The target was the sulfurtransferase complex subunit TusC from Alteromonadaceae.

Target sequence: MSIAIINVSASNVSPNGLEALDLAFSFANLEQDVSMFFIDDGVFQLVKNQQPESHGYKNHTKSYPAMAFYDIENIYVCKNSLEQRNLALNDLCIDIALFEKHSLSPLLRNYKHVVTL

Starting minibinder sequence: SPSIRIIVKNEDGDEVEEIEIEDIDPDDPLVKKPGARLFIHIDLSDLPPDRRQIILHRIKKLILQ

Predicted structure:
């Protein structure tokens, strides 16, 4: 089945990003089709040169390249969210596909279950 | 205070039920209906680690069943 995981929180202020990766890897290990979405403040999770260790959370940016190793290849980032935060594609630590905010709802209809955190 | 809500929608996207994660029965007919889609909204920011793991385990069970 197809599962969408939508990341909406910055990694340096909450554990949600790390736990979203744990869910994604758990589902992928059980051969589920997982797509990762990053919208709003969630786009900050992918920004290069974060220093999350100073906030007591593990630096999970080393874990993002591992998504390809787990066959998680569908990684979507909201273009509007990047623009509102003055971020560009070359600020991100991995290759992704952009989508515009108005396309989110139609895209999510392709997924059986949706988890937002 | 943070809440964790599960919204069950039909295939047309209409919300048919909202359930607290702690109150859900995994055998509940609403969750097990063919065509049921789960939309789970979580905020773990204010939860201790043991509480987060319990919630994540329940989410995994709901989705994988």
């Amino acid at each position: 089945m197809s599962i969408a995981i939508i990341n909406v929180s910055a990694s340096n202020v909450s554990p949600n990003g790390l736990e979203a990766l744990d869910l994604a890897f758990s589902f992928a290990n059980l051969e589920q089709d997982v797509s990762m979405f990053f919208i709003d403040d969630g786009v900050f999770q992918l920004v290069k040169n974060q220093q999350p260790e100073s906030h007591g959370y593990k630096n999970h940016t080393k874990s993002y390249p591992a998504m390809a190793f787990y066959d998680i290849e569908n990684i979507y980032v909201c273009k509007n969210s990047l623009e509102q935060r003055n971020l560009a594609l070359n600020d991100l630590c991995i290759d992704i596909a952009l989508f515009e905010k108005h396309s989110l709802s139609p895209l999510l209809r392709n997924y059986k279950h949706v988890v937002t955190l | 205070s943070p809440s964790i809500r599960i919204i069950v929608k039909n295939e047309d996207g209409d919300e048919v039920e909202e359930i607290e994660i702690e109150d859900i029965d995994p055998d509940d007919p609403l969750v097990k209906k063919p065509g049921a889609r789960l939309f789970i909204h979580i905020d773990l920011s204010d939860l201790p680690p043991d509480r987060r793991q319990i919630i994540l385990h329940r989410i995994k069970k709901l989705i994988l069943q």

All structures and binding outcomes described here were computed predictions, and none was measured.

## Trial 1: K33V

The edit K33V replaced a lysine in a binder loop that had no lasting contact with the target. The variant was predicted to be affinity-enhancing and became the parent sequence. V33 made no lasting contact either, but nearby binder G35 gained a backbone hydrogen bond to target K112. The benefit was probably indirect, with the β-branched valine favoring a loop shape that placed G35 against the target.

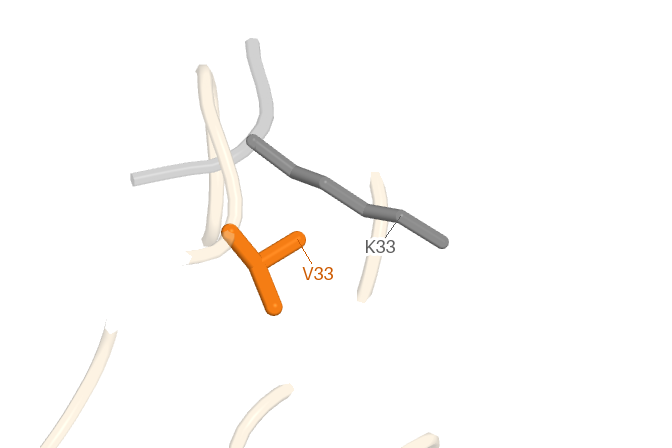
K33V, with the old side chain in gray and the new in orange; target residues, blue in close-ups, are too distant to appear here. The close-ups each come from a single predicted structure, whose polar contacts are dashed; the text follows the consensus of the predictions, so the two can differ.

## Trial 2: L38W and L64E

Binder L38, on strand 3, lay against target H113 and hydrogen-bonded through its backbone to H113 and V114. Binder L64, on the helix, touched target F27 and Q32. What L38W and L64E together produced was far weaker predicted binding, and neither was kept. The variant could not be placed reliably on the target. Tryptophan may have crowded the paired strands, or glutamate may have suited the F27 ring poorly, but the effects were not separated.

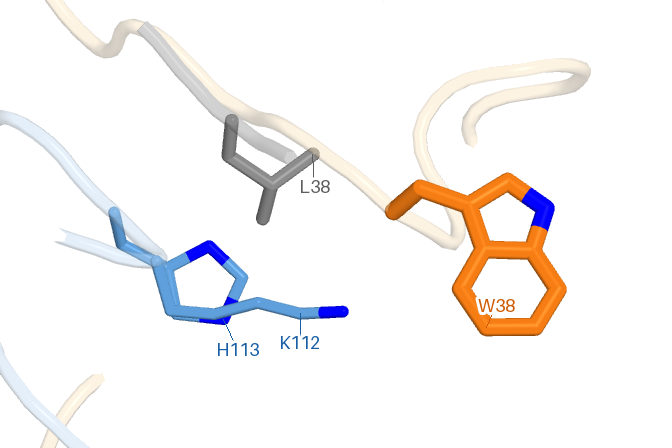
L38W beside target K112 and H113, with the variant superimposed on the parent's pose.

## Trial 3: F39Y

F39Y added a hydroxyl to a ring on binder strand 3 that rested on target V114. The prediction: essentially no change in binding, so the parent sequence stayed. Y39 still rested on V114, and binder R37 gained a hydrogen bond to the backbone of target R109. The ring apparently did the same job with or without the hydroxyl.

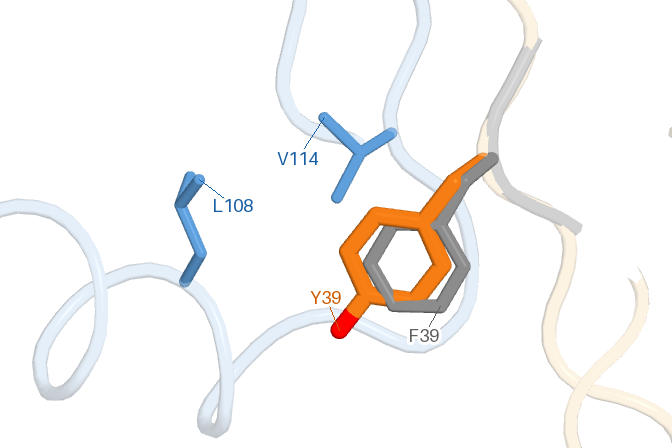
F39Y with target L108 and V114.

## Trial 4: R52P and K60D

Both edits fell in the binder helix, where R52 touched target P15 and formed a salt bridge with target E19. Binder K60 paired with target D22, lay along L23 and S26, and hydrogen-bonded to S26. Following R52P and K60D, predicted binding was greatly reduced, and the pair was dropped. No dependable bound structure emerged. Proline could have distorted the helix while removing a salt bridge, and aspartate would have faced a like charge in target D22. Either might have been enough.

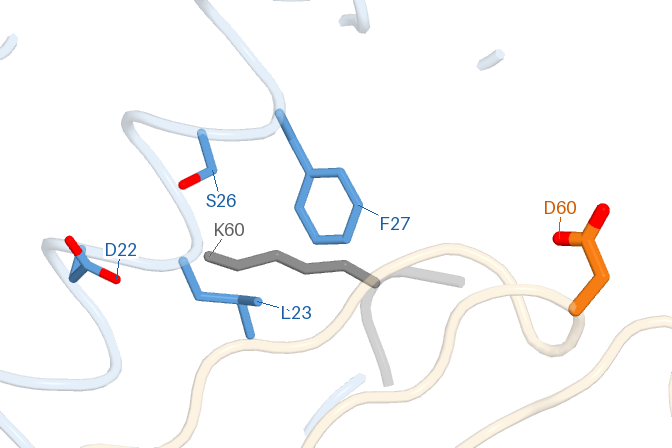
K60D near target D22, L23, S26 and F27, with the variant overlaid on the parent's pose.

## Trial 5: F39I

F39I exchanged the binder's aromatic ring over target V114 for a smaller, branched side chain. In its presence, modelled binding appeared largely unaffected, and F39 was retained. I39 still met V114, while binder I63 picked up target M1 and binder H41 lost its contact with target T116. This suggested that position 39 did not need to be aromatic.

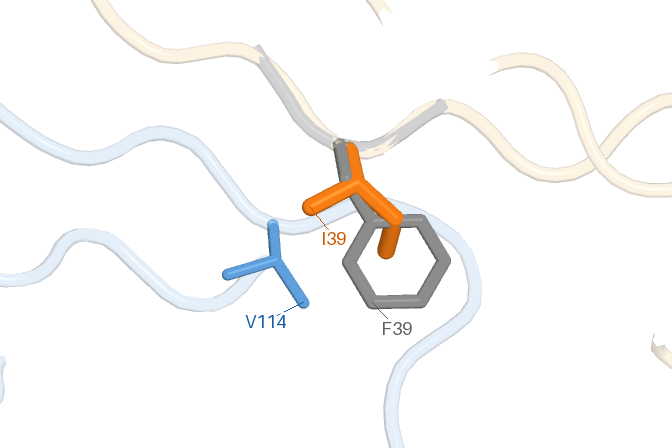
F39I next to target V114.

## Trial 6: I63K

I63K put a charge on the binder helix where isoleucine had nestled among target I3, F27 and H113. The variant was predicted to be strongly affinity-lowering and was set aside. Its position on the target was too uncertain to assign contacts. The likely cost was pulling a charged amine out of water into a mostly nonpolar site with no acidic partner.

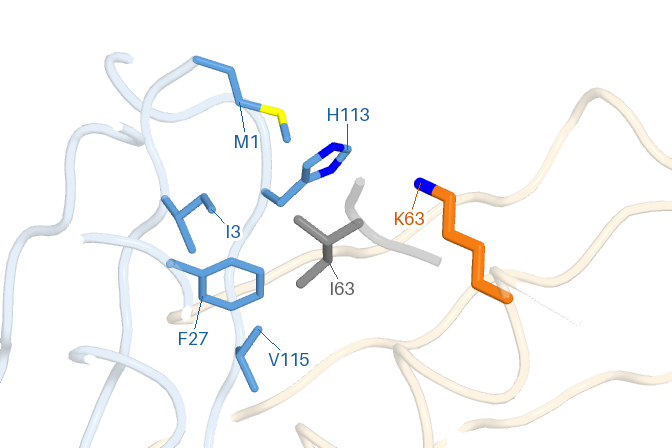
I63K among target M1, I3, F27, H113 and V115, with the variant placed in the parent's pose.

## Trial 7: I42Y and L64Q

Binder I42, on strand 3, touched target V115 and paired its backbone with target T116, while L64 on the binder helix met target F27 and Q32. What I42Y and L64Q produced was much weaker computed binding, leaving the parent sequence unchanged. There was no trustworthy complex to inspect. Tyrosine may have been too bulky to let the strands pair, and glutamine may have weakened the nonpolar contact with F27, but neither edit was tested alone.

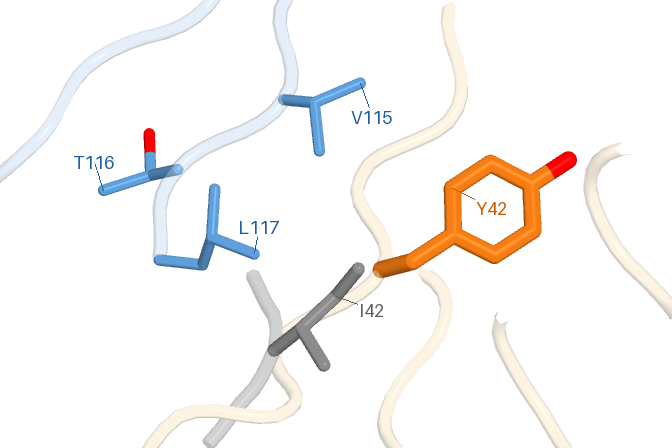
I42Y by target V115, T116 and L117, with the variant superimposed on the parent's pose.

## Trial 8: L38K

L38K changed the binder leucine that leaned on target H113 and made backbone hydrogen bonds to H113 and V114. The prediction: a worse binder, which was not carried forward. K38 preserved all of these interactions, so the contacts did not explain the loss. One possibility was that a partly buried position beside the paired strands accommodated a charge less well than it did leucine.

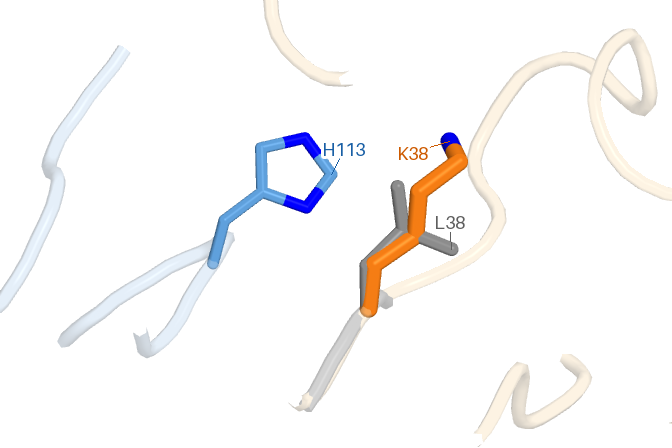
L38K against target H113.

## Trial 9: I40Y and R52Y

Binder I40, in the middle of strand 3, bonded to the backbone of target V114 and T116 and set its side chain against V115. On the helix, binder R52 touched target P15 and paired with E19. Following I40Y and R52Y, predicted binding fell sharply, and both edits were discarded. The binding arrangement was left uncertain. A large ring at position 40 could have pried the strands apart, although loss of the arginine's salt bridge was also a plausible cause.

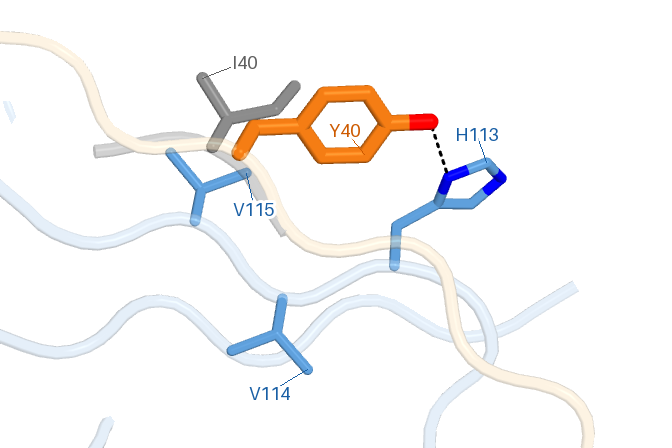
I40Y with target H113, V114 and V115.

## Trial 10: G35A

G35A added a methyl group to the binder loop glycine whose backbone hydrogen-bonded to target K112. In the presence of this edit, modelled binding appeared diminished, so glycine stayed. A35 only grazed K112, and neighboring binder A36 also lost its backbone hydrogen bond to that residue. Glycine can adopt backbone angles that are unfavorable for alanine, and the loop probably needed that freedom to present its backbone to the target.

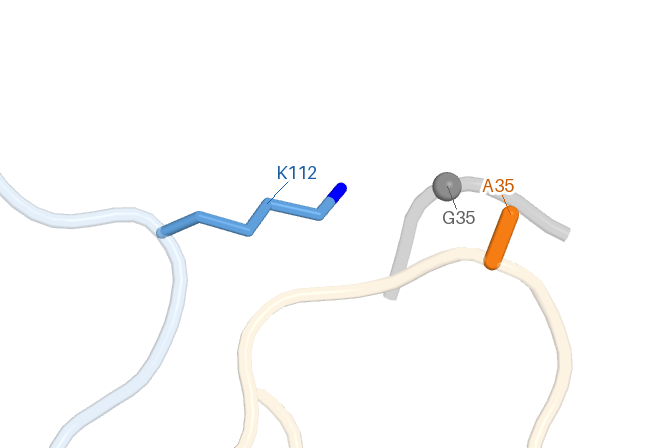
G35A beside target K112.

## Trial 11: L38E

L38E introduced an acid on binder strand 3, where leucine had covered target H113 and paired its backbone with target V114. The variant was predicted to lower affinity greatly and was rejected. The binder shifted, leaving E38 in only marginal contact with target K112 and H113. Binder G35 lost its hydrogen bond to K112, binder R37 stopped lying against K112, and binder L44 left target E19. Since lysine had also been unfavorable here, the position seemed to prefer a nonpolar side chain to either charge.

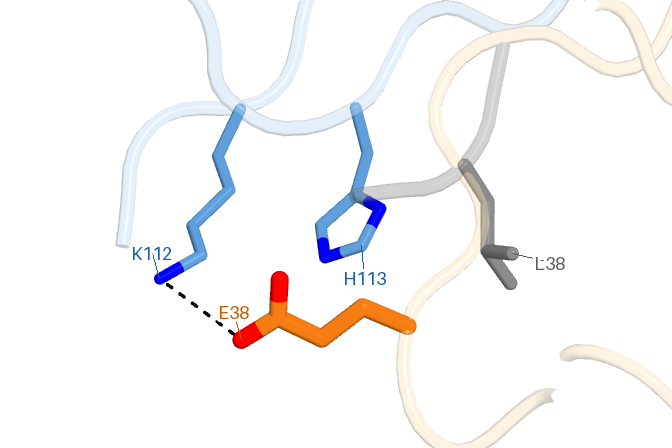
L38E near target K112 and H113, with the parent binder overlaid on the new pose.

## Trial 12: L64I

L64I moved the branch point of the side chain near the end of the binder helix that touched target F27 and Q32. What it produced was practically unaltered predicted binding, and the parent sequence kept leucine. I64 held both contacts and also reached target L30. This patch apparently accepted either aliphatic shape, with no clear reward for the added contact.

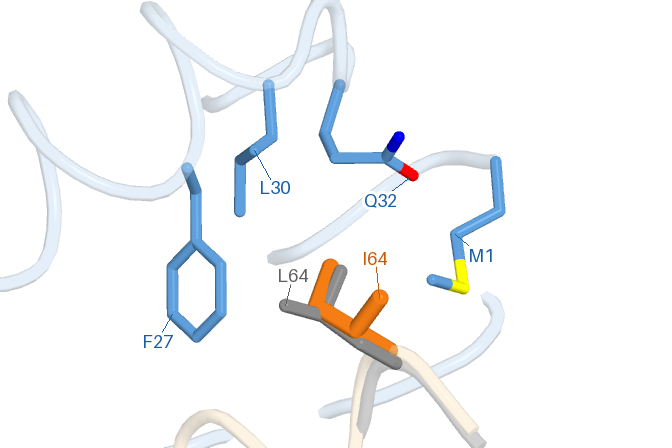
L64I with target M1, F27, L30 and Q32.

## Trial 13: I63Y

I63Y placed an aromatic ring at the binder helix position that fitted against target I3, F27 and H113. The computed result: a far worse binder, so I63 remained. Y63 kept F27 and H113 and even hydrogen-bonded to H113, but no longer reached I3. Elsewhere, binder K60 lost its hydrogen bond to target S26, and binder L44 and L64 parted from target E19 and Q32, respectively. The ring probably unseated the helix. Together with I63K, this suggested a need for a side chain both compact and nonpolar.

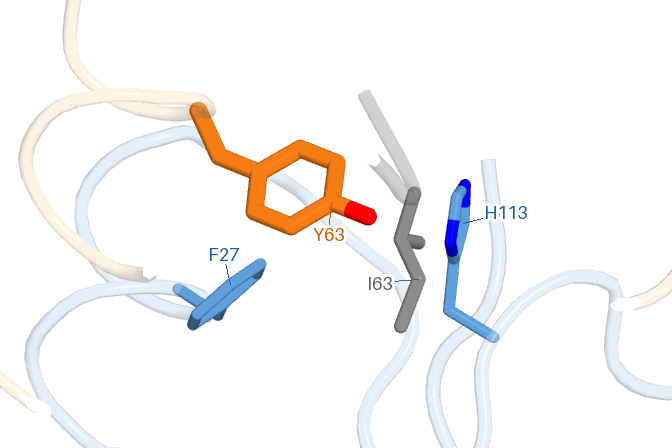
I63Y beside target F27 and H113, with the parent binder superimposed on the new pose.

## Trial 14: F39W

F39W enlarged the ring on binder strand 3 that lay over target V114. Following the edit, predicted binding was about the same, and the parent sequence stood. W39 stayed on V114 while nearby hydrogen bonds rearranged. Binder R37 traded the backbone of target L108 for that of R109, and binder L38 gained a backbone bond to target K112 as binder G35 and A36 lost theirs. These changes may have offset one another, and position 39 seemed open enough to take hydrophobic side chains of quite different sizes.

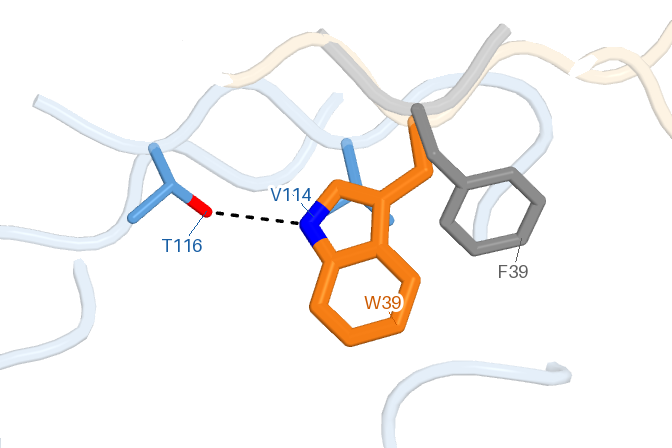
F39W with target V114 and T116.

## Trial 15: R37L

R37L replaced the arginine at the start of binder strand 3, which hydrogen-bonded to the backbone of target L108, Y111 and K112 and lay alongside K112. With leucine present, modelled binding appeared diminished, and the edit was not adopted. L37 still touched K112 but made none of those hydrogen bonds, and binder H41 lost contact with target T116. Arginine's value probably lay in donating hydrogen bonds to exposed backbone carbonyls, which a hydrocarbon side chain cannot do.

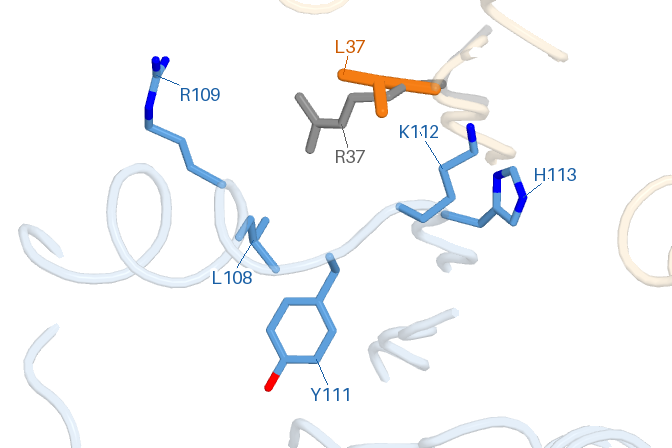
R37L facing target L108, R109, Y111, K112 and H113.

## Trial 16: R37M and I40T

This trial altered binder R37, with its bonds to the backbone of target L108, Y111 and K112, and binder I40, which sat against target V115 within the strand pairing. The R37M and I40T variant was predicted to be severely affinity-lowering and was dropped. No convincing placement on the target was found. Methionine, like leucine, could not supply arginine's hydrogen bonds, and threonine offered V115 less nonpolar surface. The loss exceeded that of R37L, hinting at a cost from I40T without isolating it.

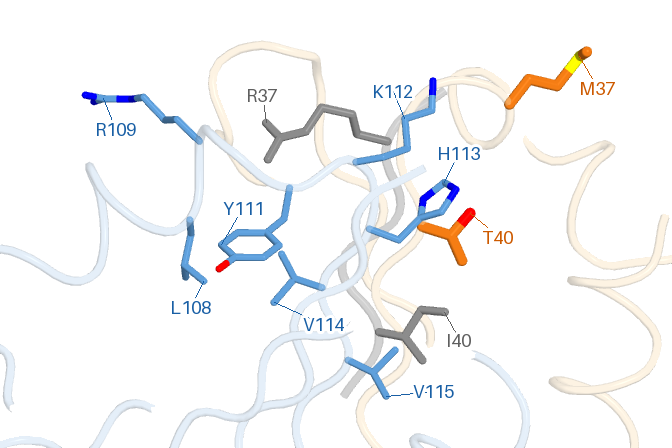
R37M and I40T along target L108, R109 and Y111 through V115, with the variant set in the parent's pose.

## Trial 17: I24F and H41E

Binder I24 sat in a loop without persistent target contact, and binder H41, on strand 3, rested on target T116. What I24F and H41E produced was tighter predicted binding, and both joined K33V in the parent sequence. F24 made no persistent contact and E41 only brushed T116, so direct contacts did not account for the gain. Phenylalanine might have improved the binder's internal packing, or glutamate its charge balance, but neither could be credited alone.

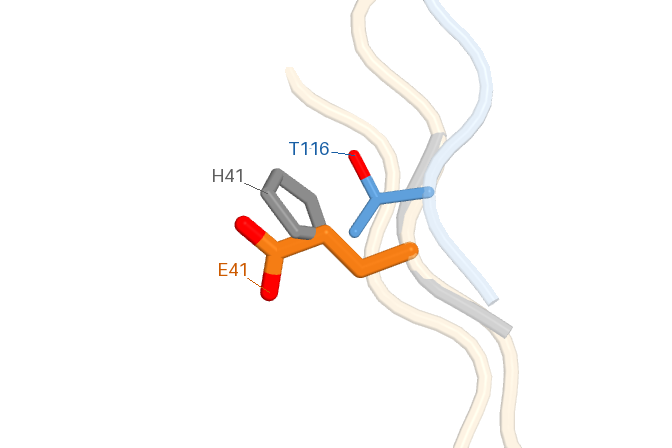
H41E next to target T116.

## Trial 18: L30E

L30E changed the binder's own L30, a loop residue with no stable target contact. The prediction against the updated parent sequence: a worse binder, so leucine was kept. E30 did not engage the target either, leaving no explanation at the interface. The leucine may have helped anchor the loop leading into strand 3 to the rest of the binder, a role poorly suited to glutamate.

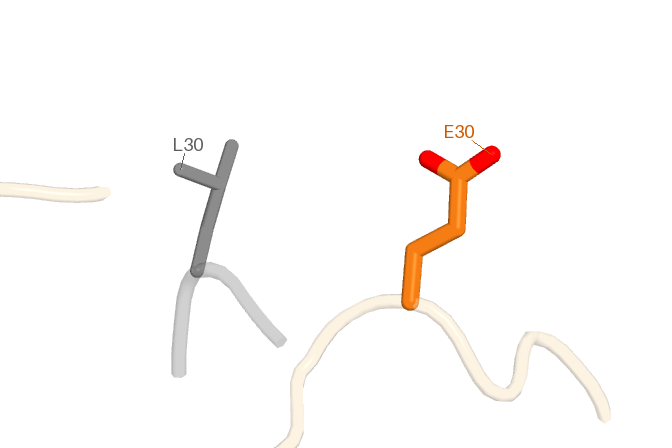
Binder edit L30E, with the parent overlaid on the new pose and no target residue near enough to draw.

## Trial 19: F39I and E41T

On binder strand 3, F39 lay on target V114, while E41 made only glancing contact with target T116. Following F39I and E41T, computed binding was essentially unaltered, and the pair was not taken up. I39 scarcely reached V114, whereas T41 settled against T116. The changes may have cancelled, or this face of the strand may simply have been permissive, as the other edits at position 39 suggested.

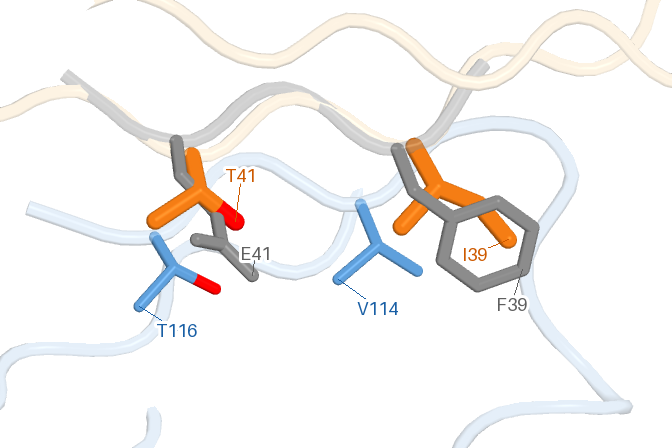
F39I and E41T with target V114 and T116.

## The resulting design

The best design came from trial 17 and carried I24F, K33V and H41E. It was predicted to bind far better than the starting design, and its interface was modelled with confidence.

Final sequence: SPSIRIIVKNEDGDEVEEIEIEDFDPDDPLVKVPGARLFIEIDLSDLPPDRRQIILHRIKKLILQ

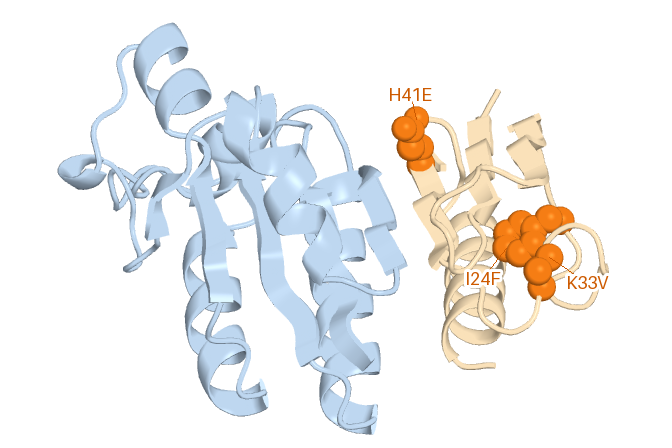
The whole final complex, with the target in pale blue, the binder in pale orange and the side chains changed from the start as orange spheres.

## What the predictions favored

The predictions favored a binder strand paired with target H113 to T116 through the backbones of L38, I40 and I42. Medium-sized aliphatic side chains appeared to suit these positions. The evidence was clearest at 38, where either charge was unfavorable, while 40 and 42 were changed only in paired edits. Binder position 39 accepted phenylalanine, tyrosine, isoleucine or tryptophan. At the entry to the strand, the models preferred glycine at 35, beside target K112, and arginine at 37 to reach the target backbone around L108 to K112.

On the binder helix, the predictions favored a compact hydrophobic residue at 63, against target I3, F27 and H113, with leucine or isoleucine at 64. Binder L56 covered target E19 and L23, and binder D43 and L44 bonded to target N16, but these went untested. Binder R52 and K60 seemed worth keeping, though they too were changed only in pairs. In the final model, R52 retained its salt bridge to target E19, while K60 lay on target L23, S26 and F27 without its earlier bridge to D22.

The predicted gains came from positions with little or no target contact, so the binder's supporting loops appeared worth exploring while retaining its L30 and G35. The changes to avoid were charge at binder position 38, lysine or a bulky ring at 63 and loss of arginine at 37. With less certainty, the predictions also argued against large aromatics at 38, 40 or 42 and against removing the basic residues at 52 and 60.